The starting design is an 84-residue minibinder that lays two helices against phosphinothricin acetyltransferase. Every structure and binding outcome here is a computed prediction, with no experiment behind it.

Target sequence: MTIRPATAADLAEVAAIYAHYVATSVITFDEVAPEAAFWEERLRELDGRGLPFLVADVEGEVAGYAYASQWRPKPAYRHSVEDSIYLAPGRTGRGLGRALLGELLPRCAKAGVRQVVAVIADTGEQGSAALHRSFGFEPAGRLKGVGFKLGRWVDTELMQLDLTG

Starting design: RRRSRRDLRRVRRYLEYIEIFDEYIRRAYRDFRAALRRFLESGSGDPEELREIVRYYGRAIRSALSLRRAIREKLNDVLRRLRR

Computed backbone of the complex, before any changes:
């Protein structure tokens, strides 16, 4: 298993991983899987900003991905990012999330990122929150009932890591 | 035999993704028809409302078709390798 920068050749599998979760879960609030052009632009944008977009390469399969993108559009947020981590179906619970986040955070620091935010839909499972906590993320708030998907109201937990020390 | 097992796992993965896109497309068409029916029953006739319905569901369907094609190409490449 290798954690490496994503290339355009990875994007079909990245998009398929995300589309799976769009279709089947509340961990993302997207209801429409983004088109190929979205992923190409995301890769280009992050590369141009020096922000990481990584894949977990397991024997030629893209088994997961992670990237950091600016927290919100306004320019004052340019030193803050949100992390996004998704694992191919059936690849959870095998340390891939830890490997991806462990490579993501130092690259964020190198790029001048000061704050990393994790936005975690409350599915009843503790895996994502526990993973982020293990890297030093702390609770930063809970937004109750802010999402509606698959017939349910969903809370969002915010967690934050200060990379400045 | 290790190479063949890896390729067969990839075939299974790609088929699973294709099934996800197929279900996505069926759902998008169902929801599109429902949105058009509601628009017609409202009596509004607002061209902008109609354009937004078509744009939204058109994008969803195009996205799923494009992504399905990309995965199918990867599947075909693996199948060609296994047949050699």
């Amino acid at each position: 298993m290798t954690i490496r920068p994503a290339t355009a050749a990875d994007l079909a599998e990245v998009a398929a991983i995300y589309a799976h979760y769009v279709a089947t879960s509340v961990i993302t609030f997207d209801e429409v899987a983004p088109e190929a052009a979205f992923w190409e632009e995301r890769l280009r944008e992050l590369d141009g900003r020096g922000l990481p977009f990584l894949v977990a390469d397991v024997e030629g399969e893209v088994a997961g991905y992670a990237y950091a993108s600016q927290w919100r559009p306004k320019p004052a947020y340019r030193h803050s990012v949100e992390d996004s981590i998704y694992l191919a179906p059936g690849r959870t619970g095998r340390g891939l999330g830890r490997a991806l986040l462990g490579e993501l955070l130092p690259r964020c620091a190198k790029a001048g990122v000061r704050q990393v935010v994790a936005v975690i839909a409350d599915t009843g499972e503790q895996g994502s929150a526990a993973l982020h906590r293990s890297f030093g993320f702390e609770p930063a708030g809970r937004l109750k009932g802010v999402g509606f998907k698959l017939g349910r109201w969903v809370d969002t937990e915010l967690m934050q890591l200060d990379l400045t020390g | 035999r290790r190479r063949s097992r890896r390729d067969l796992r990839r075939v299974r993965r790609y088929l699973e993704y294709i099934e996800i896109f197929d279900e996505y497309i069926r759902r998008a068409y169902r929801d599109f028809r429902a949105a058009l029916r509601r628009f017609l029953e409202s009596g509004s006739g607002d061209p902008e409302e109609l354009r937004e319905i078509v744009r939204y569901y058109g994008r969803a369907i195009r996205s799923a078709l494009s992504l399905r094609r990309a995965i199918r190409e990867k599947l075909n490449d693996v199948l060609r390798r296994l047949r050699r």

The binder's Tyr17, Ile20, Phe21 and Tyr24, on helix 1, and Leu67 and Ile71, on helix 2, cover an alanine-rich target helix around Ala16 and Ala19. On one side, the binder's Arg9 and Arg13 form salt bridges with target Glu59 and Glu61. On the other, helix 2 follows the target loop from Glu31 to Glu35. Each trial alters the best design so far, called the parent, and is judged against it.

The first trial makes the substitution Y56K on helix 2, where the tyrosine rests against target Val32. The predicted binding verdict is steady. The lysine only grazes target Glu31 and forms no salt bridge, so the ring seems dispensable in this parent and the added charge brings no evident benefit. Tyr56 stays.

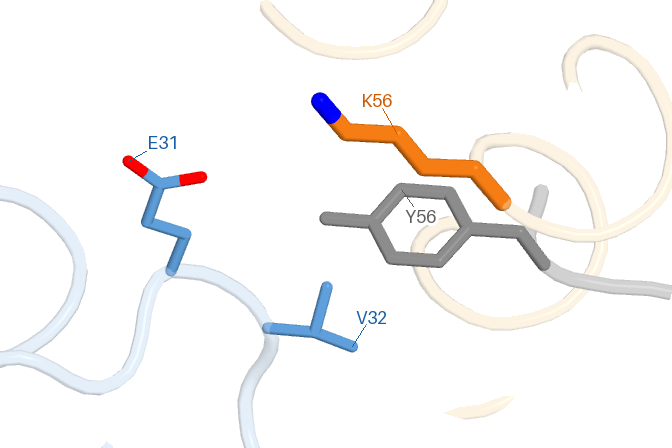
Y56K is shown beside target Glu31 and Val32, with the old side chain gray, the new one orange and target residues blue. Each close-up shows one of several predicted models, with close polar atoms joined by dashes; the description keeps to bonds found in a majority of the models.

Next, R9K replaces the helix 1 arginine that pairs with target Glu59. Once it is made, the binder is expected to grip about as tightly as the parent does. Lysine keeps the charge but finds no lasting partner, which suggests that this salt bridge contributes little. The parent is kept.

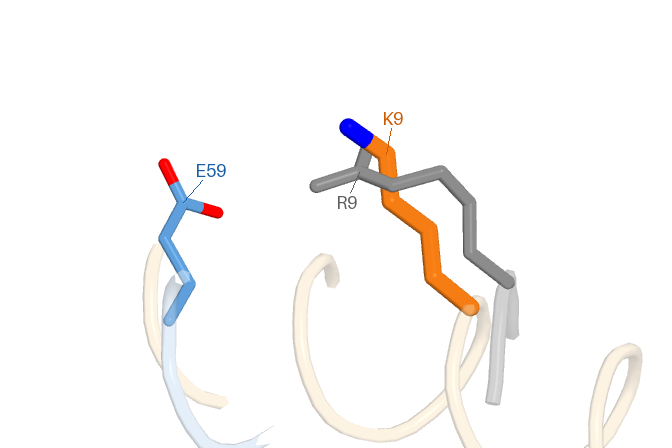
R9K is shown with target Glu59.

A70G removes a methyl group on helix 2 that just brushes target Ala12. With it in place, predicted binding is stronger than the parent's. Glycine makes the same faint contact, so the contacts do not explain the gain, and glycine usually costs a helix some stability. A70G is carried forward.

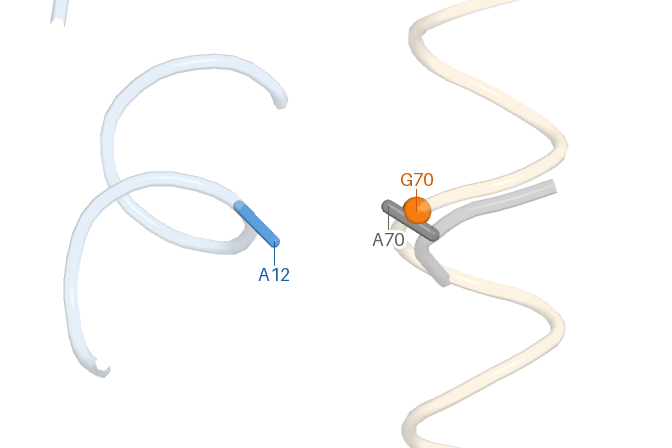
A70G is shown with target Ala12.

S63F puts an aromatic ring on helix 2 where serine hydrogen-bonds to the backbone of target Ala33. In this variant, the modelled hold is far weaker, and the binder can no longer be placed reliably. Phenylalanine lacks the hydroxyl for that bond and is probably too bulky to sit so near the target loop. Ser63 stays.

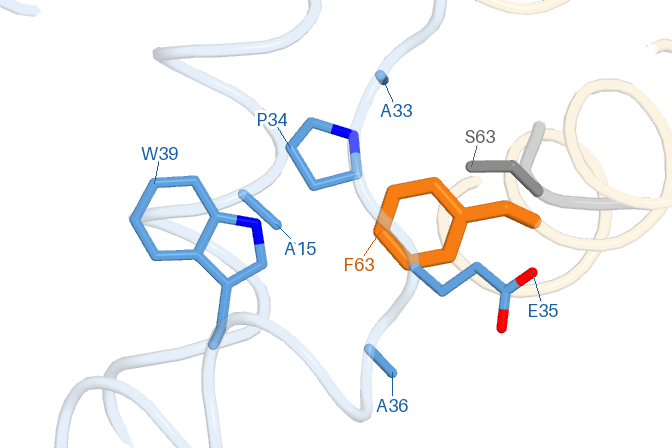
S63F is shown among target Ala15, Ala33, Pro34, Glu35, Ala36 and Trp39.

Y56K is now tried on the parent carrying Gly70, in which the tyrosine both leans on target Val32 and hydrogen-bonds to target Glu31. The mutant looks like a step backward in the prediction. Lysine only skims those residues. The tyrosine's added hydrogen bond may be why a previously harmless substitution now has a cost, and Tyr56 is retained.

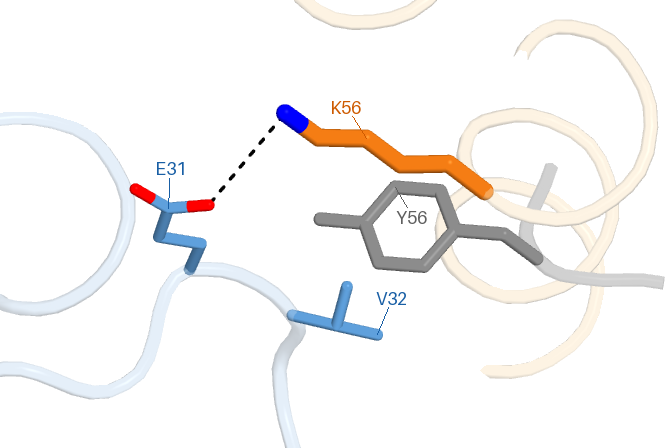
Y56K is shown with target Glu31 and Val32.

S66N swaps a helix 2 serine, in light contact with target Ala36, for a longer amide. The computed verdict is that binding worsens. The asparagine only just reaches target Glu35 and makes no hydrogen bond across the interface, so in this parent it may add polar bulk without a partner. The substitution is dropped.

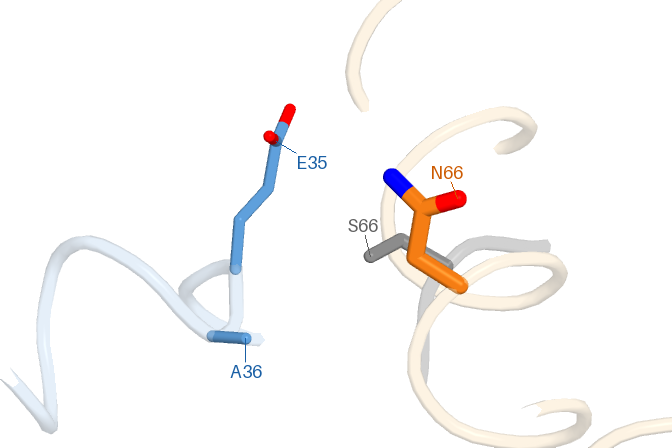
S66N is shown with target Glu35 and Ala36.

The next trial combines Y14K and L67M. On helix 1, Tyr14 lies against target Glu13, while on helix 2, Leu67 lightly touches target Ala15, Ala19 and the stretch from Ala33 to Ala36. Once both are made, the binder is predicted to grip far more loosely than the parent. No dependable bound arrangement emerges. Losing the aromatic ring or trading leucine for a more flexible chain could each be responsible, and the trial cannot separate them. Neither is kept.

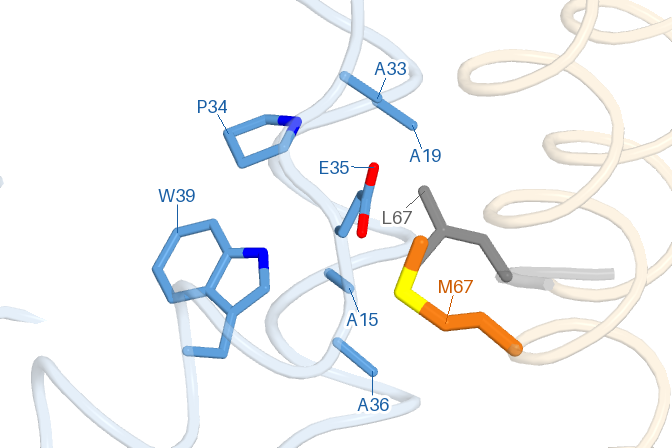
L67M is shown among target Ala15, Ala19, Ala33 to Ala36 and Trp39.

I20F enlarges the helix 1 residue that sits against target His20. With phenylalanine in place, modelled binding is stronger than the parent's. The ring keeps that contact and extends to target Ala19 and Ala23, whose short side chains offer a shallow, nonpolar surface suited to a flat ring. Elsewhere, the binder's Leu67 settles against target Glu35, while its Tyr24 loses hydrogen bonds to the backbone of target Glu31 and Ala33, along with its packing on the latter. Broader coverage of the helix apparently outweighs those losses, and I20F joins the parent.

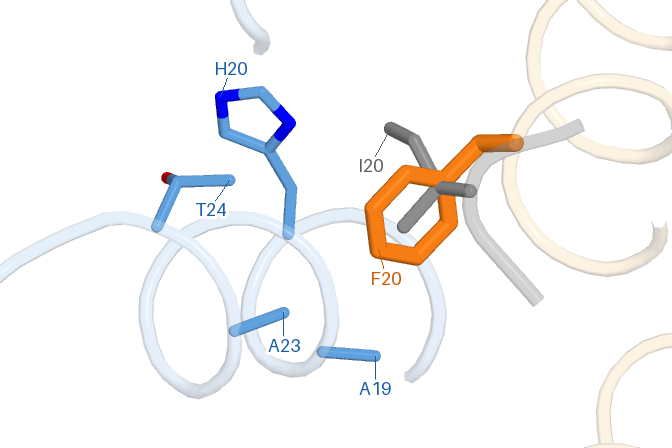
I20F is shown with target Ala19, His20, Ala23 and Thr24.

R1S changes the loop residue at the binder's N-terminus, which has no persistent contact with the target. In this variant, the predicted hold is unchanged. Serine is no more engaged than arginine was, as might be expected so far from the interface. The binder's Leu67 loses its packing on target Glu35 without apparent cost. Arg1 remains.

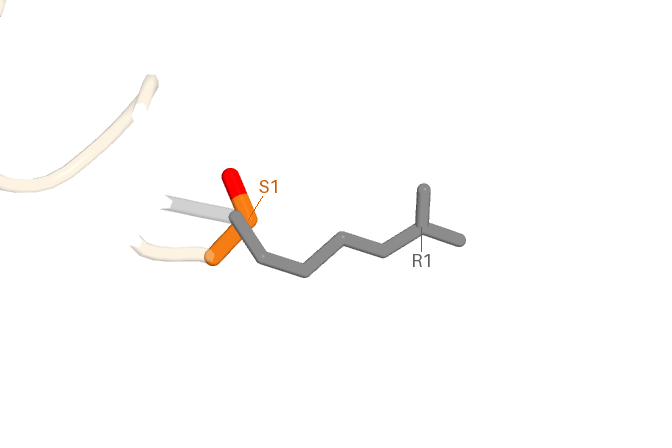
R1S is shown with no target residue near enough to draw.

F21I replaces the helix 1 ring that covers target Ala16 and Ala19. In the prediction, this mutant looks like a large step backward. Isoleucine makes no stable contact with the target, and helix 2 also suffers: Leu67 loses its packing on target Glu35 and Ala36, and Ile71 on target Glu13. Being hydrophobic seems insufficient here, probably because the shorter, branched side chain cannot reach the alanines. Phe21 stays.

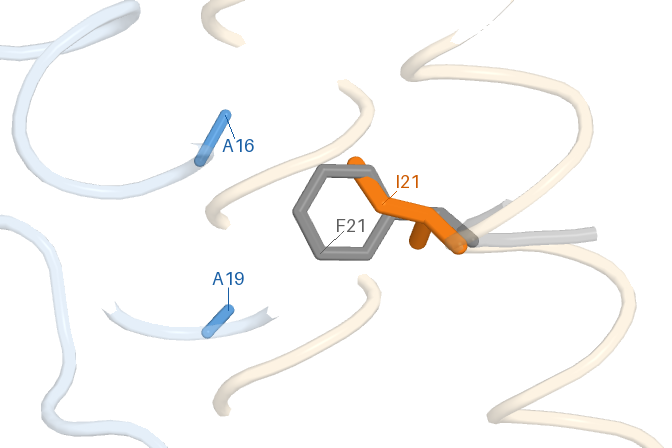
F21I is shown with target Ala16 and Ala19.

R62A trims a helix 2 arginine that forms a salt bridge with target Glu35. The verdict on predicted binding is no real change. Alanine does not engage the target, and the binder's Leu67 also slips off that glutamate. The ion pair may be worth little because water competes well for charges at a protein surface. The parent stands.

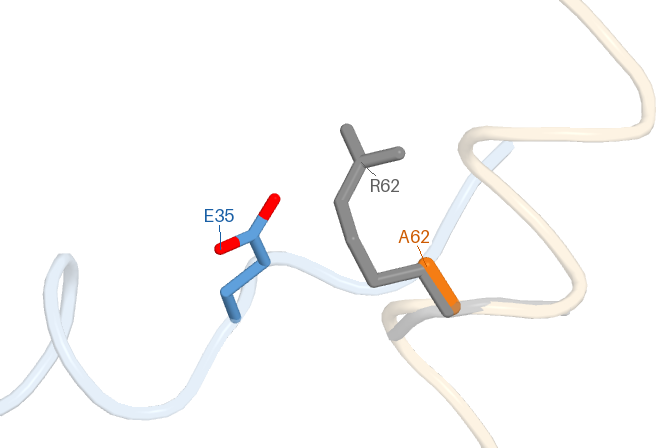
R62A is shown with target Glu35.

K74Y alters a helix 2 lysine that hydrogen-bonds to the backbone of target Ala9 and lies along target Ala12. Once it is made, the binder is expected to hold on far more loosely than the parent. Yet tyrosine keeps those contacts, adds a bond to the backbone of target Ala12 and presses on target Glu13. Farther off, the binder's Arg13 and Leu67 lose their packing on target Glu61 and Ala36, respectively. The ring may win local contacts by shifting the binder out of its wider fit. Lys74 is retained.

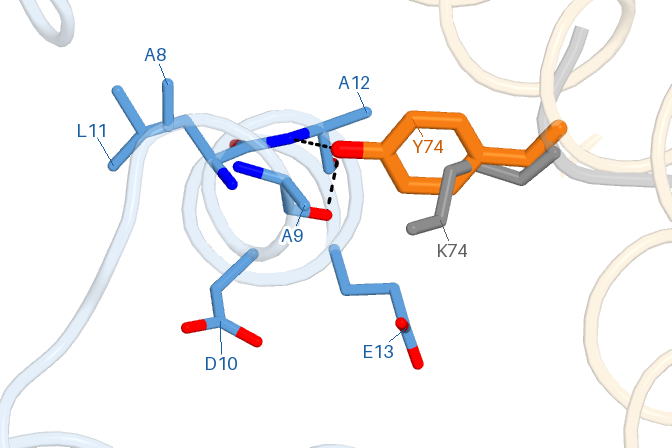
K74Y is shown beside target residues Ala8 to Glu13.

R6W and Y17H come together on helix 1, where Arg6 rests on target Glu59 and Tyr17 on target Ala16. With both in place, computed binding is weaker than the parent's. Tryptophan spans target Glu59 and Gly60, and histidine still meets target Ala16. These contacts offer no clear explanation, and neither substitution can be blamed alone. Both are dropped.

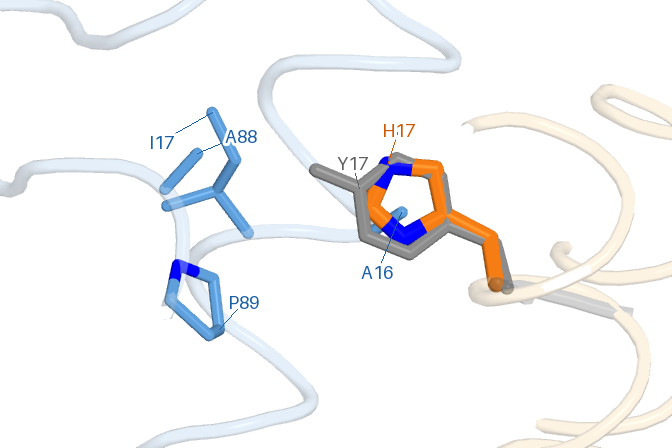
Y17H is shown with target Ala16, Ile17, Ala88 and Pro89.

Another trial pairs R10L with S66N. On helix 1, Arg10 lies against target Gly60 and hydrogen-bonds to its backbone, while on helix 2, Ser66 brushes target Ala36. In this variant, the binder's predicted hold is stronger. Leucine packs against Glu61 on a target strand, plausibly along the nonpolar part of that side chain. Asparagine now lies against target Glu35 and bonds to the backbone of target Ala36, giving its amide the partner it lacked before. S66N alone was unfavorable on an earlier parent and R10L has not been tried alone, so the credit goes to the pair. Both are carried forward.

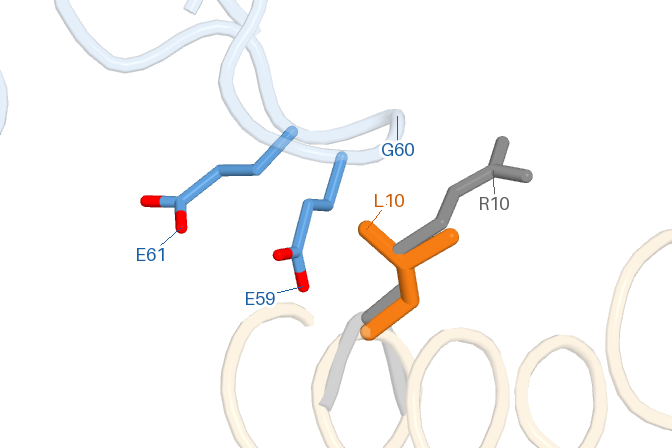
R10L is shown with target Glu59, Gly60 and Glu61.

F21K and N66M replace the helix 1 ring over target Ala16 and Ala19 and the helix 2 amide at target Glu35 and Ala36. As modelled, the double mutant looks like a major setback, with no trustworthy placement on the target. Lysine would bring a charge onto a nonpolar patch, and methionine cannot reproduce the amide's hydrogen bond. The F21I result makes the lost ring a likely contributor, though the effects are not separated here. The parent is kept.

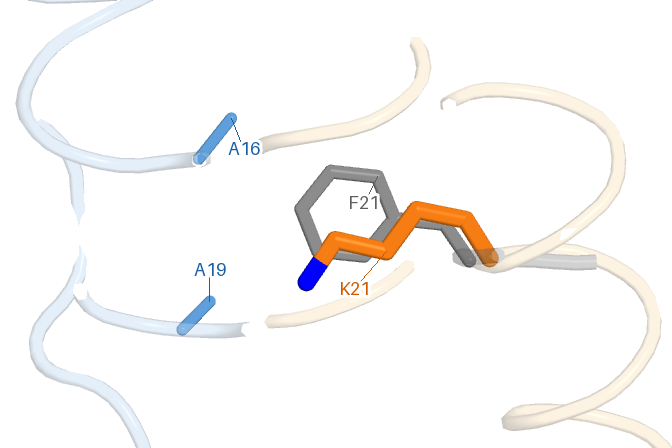
F21K is shown with target Ala16 and Ala19, with the variant laid onto the earlier design's pose.

R13K changes a helix 1 arginine that packs and forms a salt bridge with target Glu61, hydrogen-bonds to the backbone of target Pro89, and sits near the positive charge of target Arg91. The predicted verdict is that binding holds steady. Lysine keeps the packing and the backbone bond, losing both the salt bridge and the close approach of like charges. Those changes may roughly cancel. Arg13 stays.

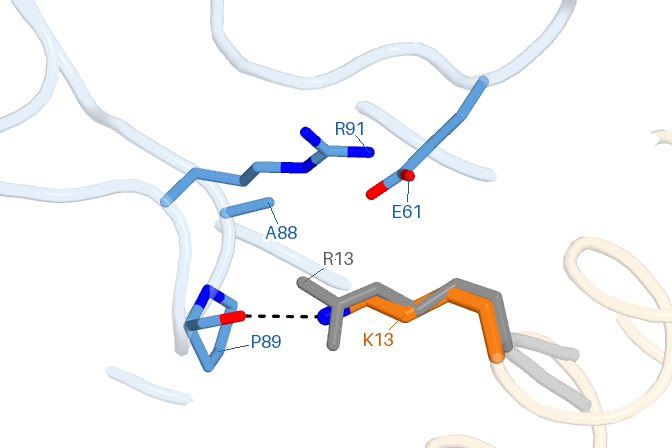
R13K is shown with target Glu61, Ala88, Pro89 and Arg91.

The best design overall carries R10L, I20F, S66N and A70G. It is predicted to bind far better than the starting design, and its interface is modelled with confidence.

Final design: RRRSRRDLRLVRRYLEYIEFFDEYIRRAYRDFRAALRRFLESGSGDPEELREIVRYYGRAIRSALNLRRGIREKLNDVLRRLRR

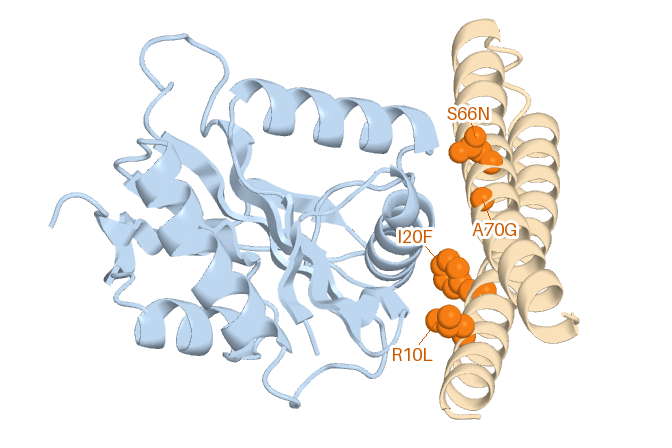
The whole final complex is shown with the target pale blue, the binder pale orange and the side chains that differ from the start as orange spheres.

Against this target, the predictions favor aromatic rings spread over the alanine-rich helix. The binder's Phe21 covers target Ala16 and Ala19, and its Phe20 covers target Ala19, His20 and Ala23, with isoleucine faring worse at both positions. The binder's Tyr14, Tyr17, Leu67 and Ile71 complete that surface, although none was tested alone, and glycine is preferred to alanine at binder position 70 for reasons that remain unclear.

Around this core, the predictions favor polar side chains that reach the target's backbone, as the binder's Ser63 and Lys74 do. They also favor keeping its Tyr56 against target Val32 and introducing Leu10 and Asn66 together. The salt bridges from binder positions 9, 13 and 62 each appear dispensable when removed singly. The changes to avoid are losing the ring at binder position 21, making Y14K and L67M together, and placing a bulky aromatic at 63 or 74, even where it seems to add contacts.